Engineer: The target is the J domain of chaperone protein DnaJ from Rickettsia conorii.

Target sequence: NYYQILGVSKTASQADLKKAYLKLAKQYHPDTTDAKDAEKKFKEINAAYDVLKDEQKRAAYDRLG

Starting minibinder: SDEDEDDFYLRISMPIKGSKERLRMEMSFKDGKITIEFGKNKKYGEELFKKVKKITPKATLDKKTNTITVEKPTEKVVDAVFDFYFDIVNEAIN

In silico complex, binder last:
Amino acid sequence: NYYQILGVSKTASQADLKKAYLKLAKQYHPDTTDAKDAEKKFKEINAAYDVLKDEQKRAAYDRLG
Amino acid sequence: SDEDEDDFYLRISMPIKGSKERLRMEMSFKDGKITIEFGKNKKYGEELFKKVKKITPKATLDKKTNTITVEKPTEKVVDAVFDFYFDIVNEAIN
Repeated sequence: NYYQILGVSKTASQADLKKAYLKLAKQYHPDTTDAKDAEKKFKEINAAYDVLKDEQKRAAYDRLG
Repeated sequence: SDEDEDDFYLRISMPIKGSKERLRMEMSFKDGKITIEFGKNKKYGEELFKKVKKITPKATLDKKTNTITVEKPTEKVVDAVFDFYFDIVNEAIN
């Protein structure tokens, strides 16, 4: 669930999505953390934001879920 | 004491998948000015500059420091810079 990955509600605004992504990107950036799964987490947040930031992709995602 | 969504700072340094190069970028937006510095990746600096220059003629590129600056950027400029950042990060991790 992309919303869950970004830690936001399904009704989050584009501004909220951007803010949530930047917070997580700073936390899980591969060079800023030693967590073994940091690269996986970083890819997950990028994939989620890639879909949700685009209103057409977001609408399609919401429809299929 | 958060100057929240109009002021931000982001620095990244990460490997680029399939390359020996690292993606290095430092970006700040504060006091009505956006500044974006790319390390050794002059290609990214030039590419972003071309995109921003199309939106505003006020964009400058300092080739010695590989730094782009826009005074009093519009929201459209700020969004373009963020979108570029996301695209190159997404490419770097594939």

The structures are computed, so every effect on binding is a prediction rather than a measurement.

For the first round, estimate whether M14A+F82L in the binder improves, impairs or maintains binding.

Analyst: It likely impairs it. M14 lies against target F42, and F82 nestles among target K18, Y21, L22 and Y49. With both side chains smaller, no reliable bound arrangement emerges. Lost hydrophobic packing is a plausible cause, though neither substitution can be blamed alone.

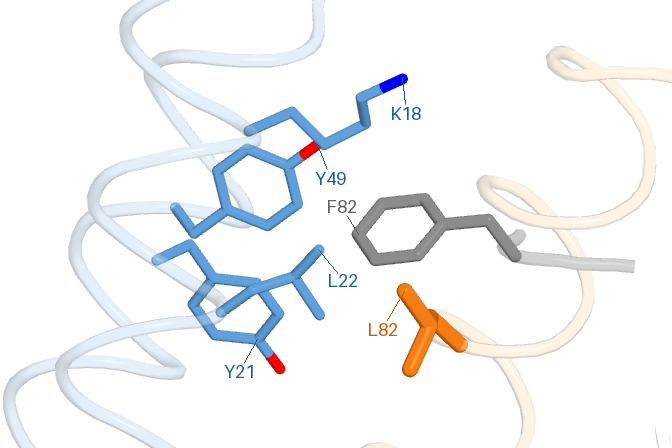
F82L beside target K18, Y21, L22 and Y49, with the old side chain gray, the new one orange and target residues blue. These views use one predicted model apiece and draw its polar contacts as dashes; some don't hold up in repeat predictions, and the text doesn't count them.

Engineer: What does M14K do to affinity?

Analyst: It is predicted to reduce it. Methionine touches target F42, whereas the lysine variant cannot be placed with confidence. A charged tip probably suits that aromatic neighbor less well.

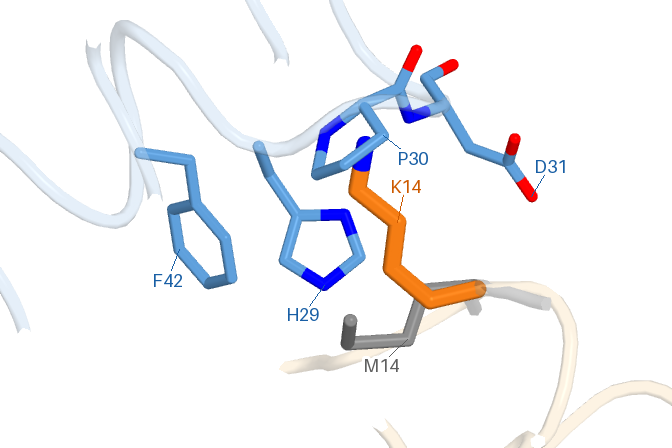
M14K laid onto the earlier design's pose, with target H29, P30, D31 and F42.

Engineer: What would you expect R22Y to do to binding strength?

Analyst: Probably nothing much, so the starting design remains the current lead. Neither side chain at this strand 2 position makes lasting contact with the target. Binder M14 loses its contact with target F42, at no evident cost.

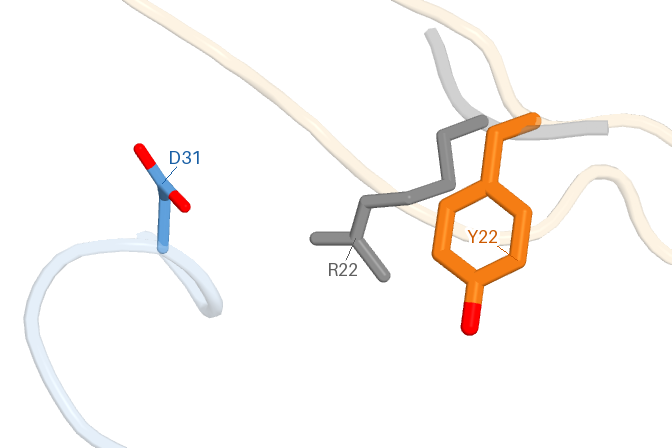
R22Y with target D31.

Engineer: True or false: F86T would outperform the current lead.

Analyst: True, by a large predicted margin, and it becomes the current lead. On helix 2, phenylalanine rests against target Y21, N46, Y49, D50 and K53. Threonine keeps the tyrosine contacts and hydrogen-bonds to K53.

The binder also shifts. Its F8 now meets target K18, and its L10 meets target Y21 and L22, while its I12, Y85 and V89 leave target H29, Y21 and F42, respectively. The smaller side chain may let it settle into a better fit.

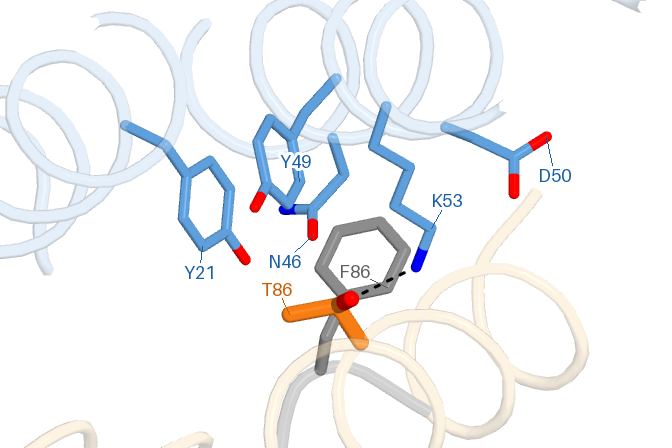
F86T among target Y21, N46, Y49, D50 and K53.

Engineer: Could N94D weaken the interaction?

Analyst: Yes, that is the prediction. The binder's terminal asparagine leans on target K43 and hydrogen-bonds to its backbone, while aspartate only grazes it. Binder M14 also loses target K43, and binder T86 loses target Y49. The amide can donate a hydrogen bond, which may matter more here than a charge opposite to lysine's.

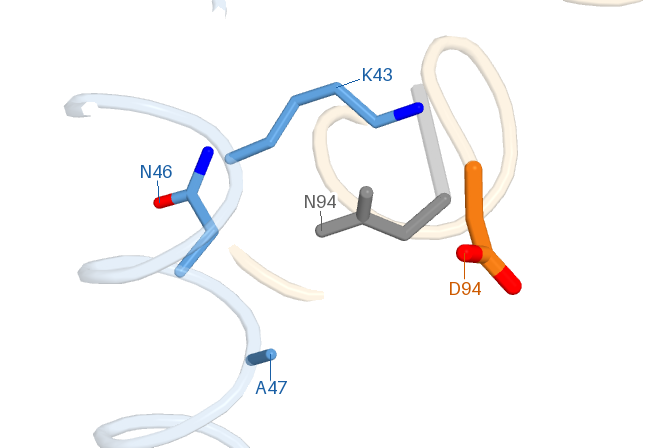
N94D near target K43, N46 and A47.

Engineer: Does I93T+N94E improve, impair or maintain binding?

Analyst: It is expected to impair it severely. I93 covers target F42 and N46, and N94 holds the backbone of target K43, but the variant has no dependable pose. Losing hydrophobic bulk and losing the amide could both contribute.

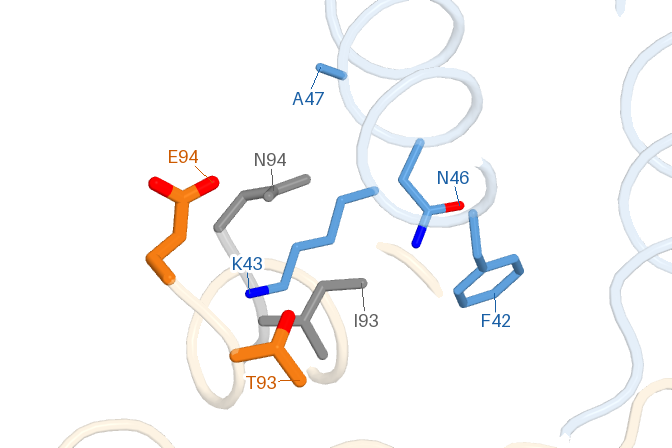
I93T+N94E with target F42, K43, N46 and A47.

Engineer: What happens to affinity with T65K+F84A?

Analyst: Predicted affinity rises, and both join F86T in the current lead. Neither loop position 65 nor helix position 84 steadily touches the target before or after, so the contacts do not explain the gain.

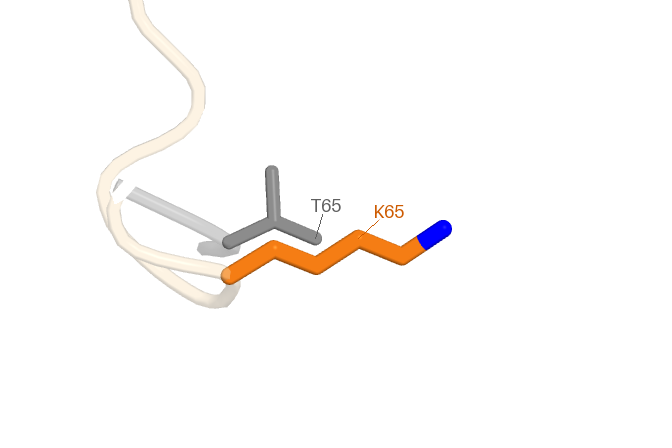
T65K, with no target residue close enough to draw.

Engineer: How would you expect D87L to affect binding, if at all?

Analyst: I expect it to weaken binding. D87, on helix 2, forms a salt bridge with target K53 while sitting near the negative charge of target D50. Leucine hardly reaches either. Losing the polar link seems to outweigh any relief from repulsion, even though binder D83 gains packing against K53 and binder N90 hydrogen-bonds to the backbone of target A47.

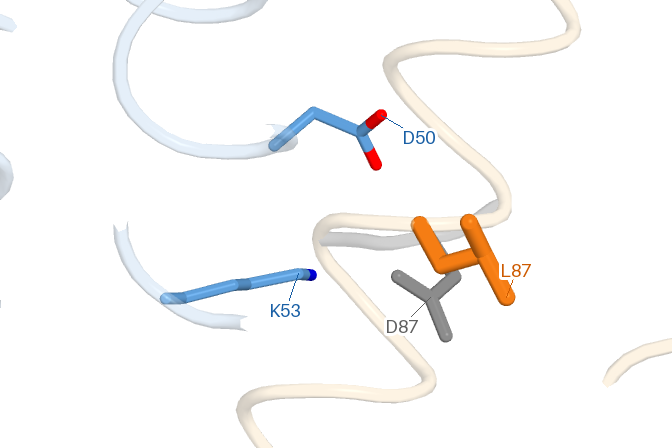
D87L beside target D50 and K53.

Engineer: True or false: R11T would bind better than the current lead.

Analyst: False, the two are predicted to roughly tie, and R11 stays. This strand 1 arginine makes a backbone hydrogen bond to target H29 and a salt bridge with target D31. Threonine keeps neither, suggesting that they add little net strength.

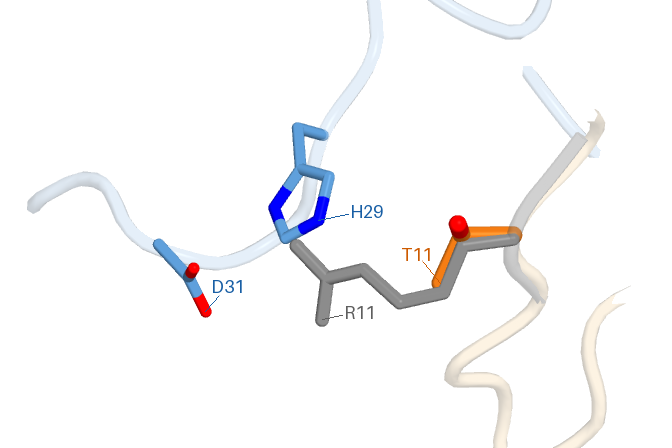
R11T with target H29 and D31.

Engineer: Could D83N+D87S weaken the interaction?

Analyst: Unlikely; it is predicted to strengthen it, and both enter the current lead. N83 retains the aspartate's backbone hydrogen bond to target K53, adds packing there and hydrogen-bonds to target Y49. S87 trades the salt bridge with K53 for a hydrogen bond and removes a like charge beside target D50. Neutral polar groups appear to suit this patch, though the credit cannot be divided.

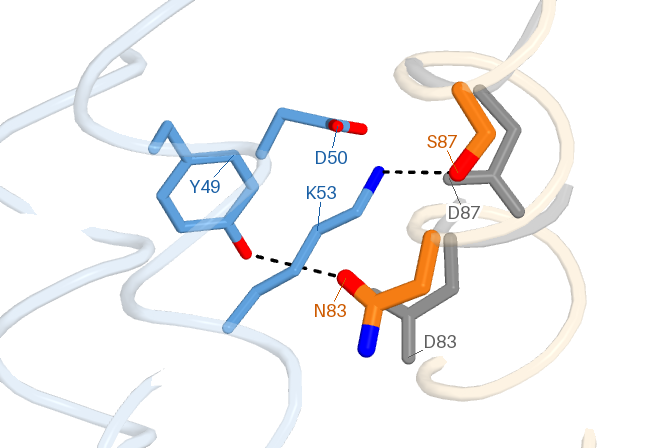
D83N+D87S with target Y49, D50 and K53.

Engineer: Estimate whether M14R helps, harms or preserves binding.

Analyst: It likely harms it. In the current lead, methionine lies across target E39, F42 and K43. Arginine keeps F42, reaches target P30, hydrogen-bonds to the backbone of target Y28 and forms a salt bridge with E39. However, binder R22 loses its own bridge to E39, so the arginines may be competing for a partner.

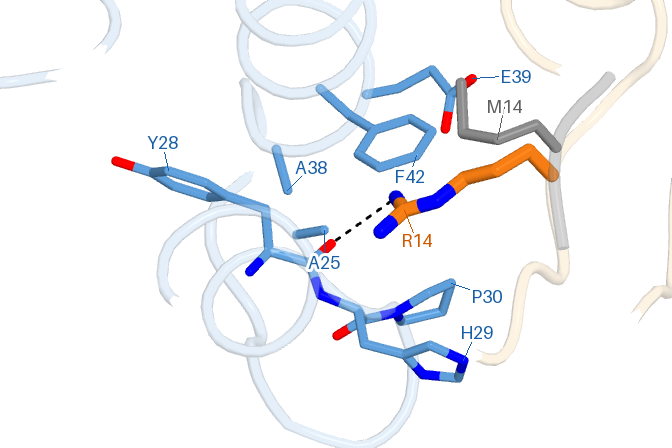
M14R amid target residues including Y28, P30, E39 and F42.

Engineer: What does D79W do to affinity?

Analyst: It sharply reduces predicted affinity. D79, on helix 2, forms a salt bridge with target K18. Tryptophan instead lies against target Q14, A15 and K18, and that packing apparently cannot replace the charge pair.

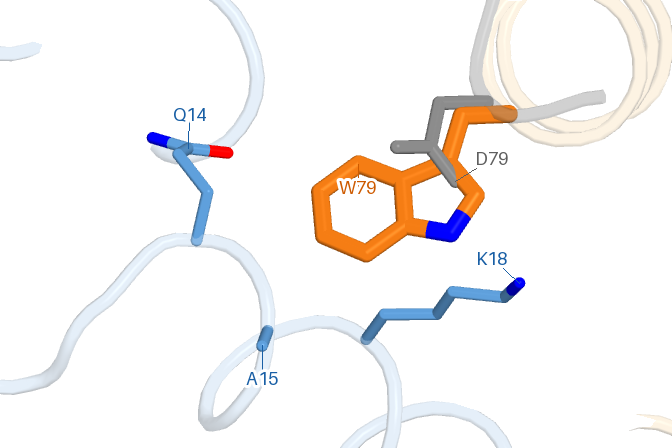
D79W beside target Q14, A15 and K18.

Engineer: What effect on binding would you expect from N90K+I93D?

Analyst: I expect much weaker binding. N90 sits against target N46 and D50, and I93 against target F42, K43 and N46. The variant finds no convincing placement. Putting a carboxylate against F42 may be costly, but the lysine could contribute too.

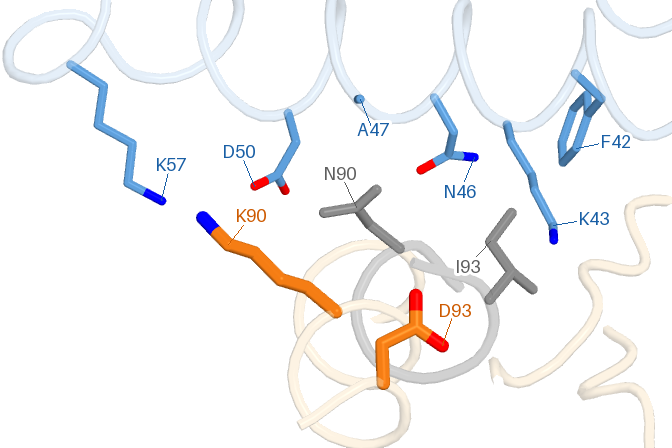
N90K+I93D laid onto the earlier design's pose, with target residues including F42, K43, N46 and D50.

Engineer: True or false: R11K+N90E would outperform the current lead.

Analyst: False, it is predicted to underperform. K11 gives up the salt bridge with target D31 and only brushes target H29. E90 hydrogen-bonds to target N46 and adds contact with target A47, but brings negative charge close to target D50. Since R11T is tolerated, that repulsion is the likelier cause, although it is not isolated.

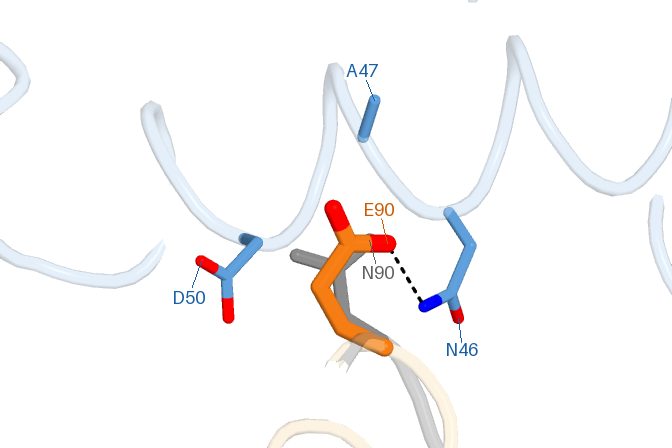
N90E with target N46, A47 and D50.

Engineer: Could R11N+M14D weaken the interaction?

Analyst: Yes, the predicted loss is large. R11 pairs with target D31 and M14 spans target E39, F42 and K43, while the variant yields no trustworthy pose. Aspartate is the stronger suspect, as it removes nonpolar surface and would put like charge near E39.

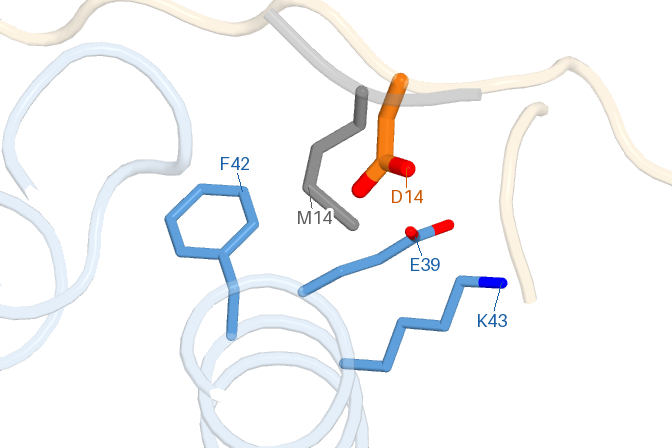
M14D near target E39, F42 and K43.

Engineer: Would F82V+I93N improve, impair or maintain binding?

Analyst: It is expected to impair it greatly. Valine shortens the side chain that spans target K18, Y21, L22 and Y49, and asparagine puts a polar group where isoleucine meets target F42, K43 and N46. The binder's placement becomes uncertain, plausibly because both hydrophobic anchors are eroded together.

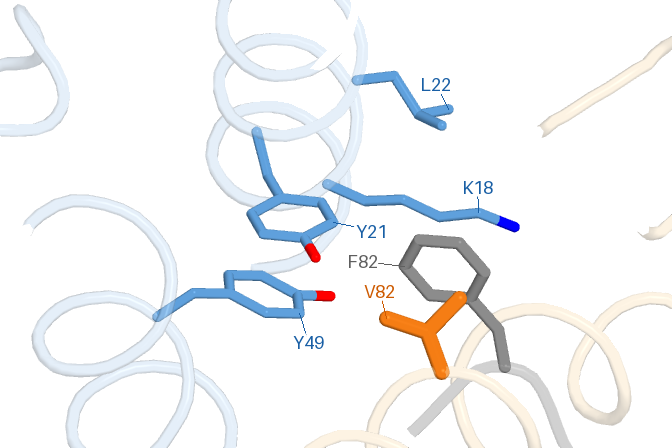
F82V laid onto the earlier design's pose, with target K18, Y21, L22 and Y49.

Engineer: How does D79W+F82L change affinity?

Analyst: Predicted affinity falls steeply. W79 touches target K18 without the salt bridge, and L82 retains only target L22 among the phenylalanine's partners. Binder F8 also loses K18, and binder L10 loses L22. D79W is very damaging alone, so leucine's share is unclear.

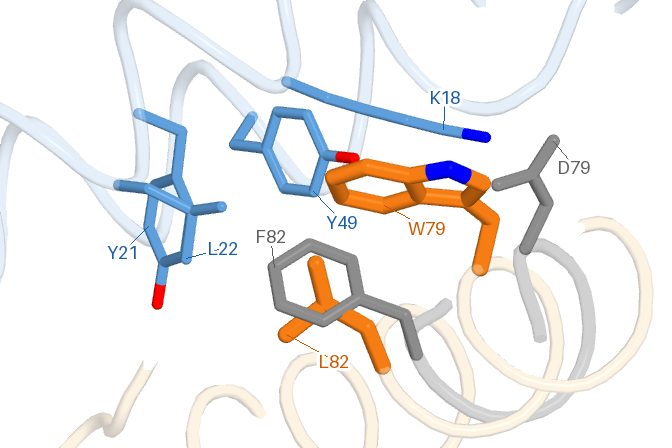
D79W+F82L with target K18, Y21, L22 and Y49.

Engineer: Which design ranks highest overall?

Analyst: The one carrying T65K+D83N+F84A+F86T+D87S. It is predicted to bind far better than the start, with a confidently modeled interface.

Its sequence: SDEDEDDFYLRISMPIKGSKERLRMEMSFKDGKITIEFGKNKKYGEELFKKVKKITPKATLDKKKNTITVEKPTEKVVDAVFNAYTSIVNEAIN

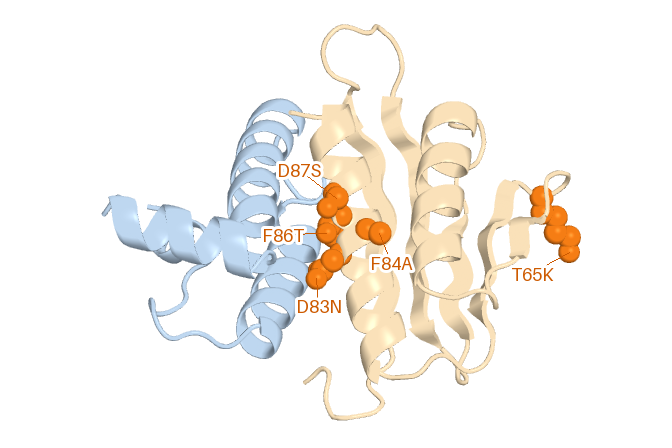
The whole final complex, with the target pale blue, the binder pale orange and side chains that differ from the start as orange spheres.

Engineer: What does this target want from a binder?

Analyst: The predictions favor hydrophobic anchors bordered by well-matched polar groups. On binder helix 2, that means phenylalanine at 82 against target Y21, L22 and Y49, isoleucine at 93 against target F42, and aspartate at 79 paired with target K18. Strand 1 adds F8 and L10 around target L22, and I12 and M14 against target F42.

Near target Y49 and K53, they favor compact, neutral polar side chains: threonine at binder position 86, the clearest single gain, and asparagine at 83 together with serine at 87. Asparagine also suits 90, beside target D50, and 94, at the backbone of target K43. The salt bridge from binder R11 appears dispensable.

They argue against a bulky aromatic at binder position 79 or 86, charge at 14, leucine at 87 and an acid at 94. Shrinking 82, charging 90 or making 93 polar also looks unfavorable, though that evidence comes only from paired substitutions.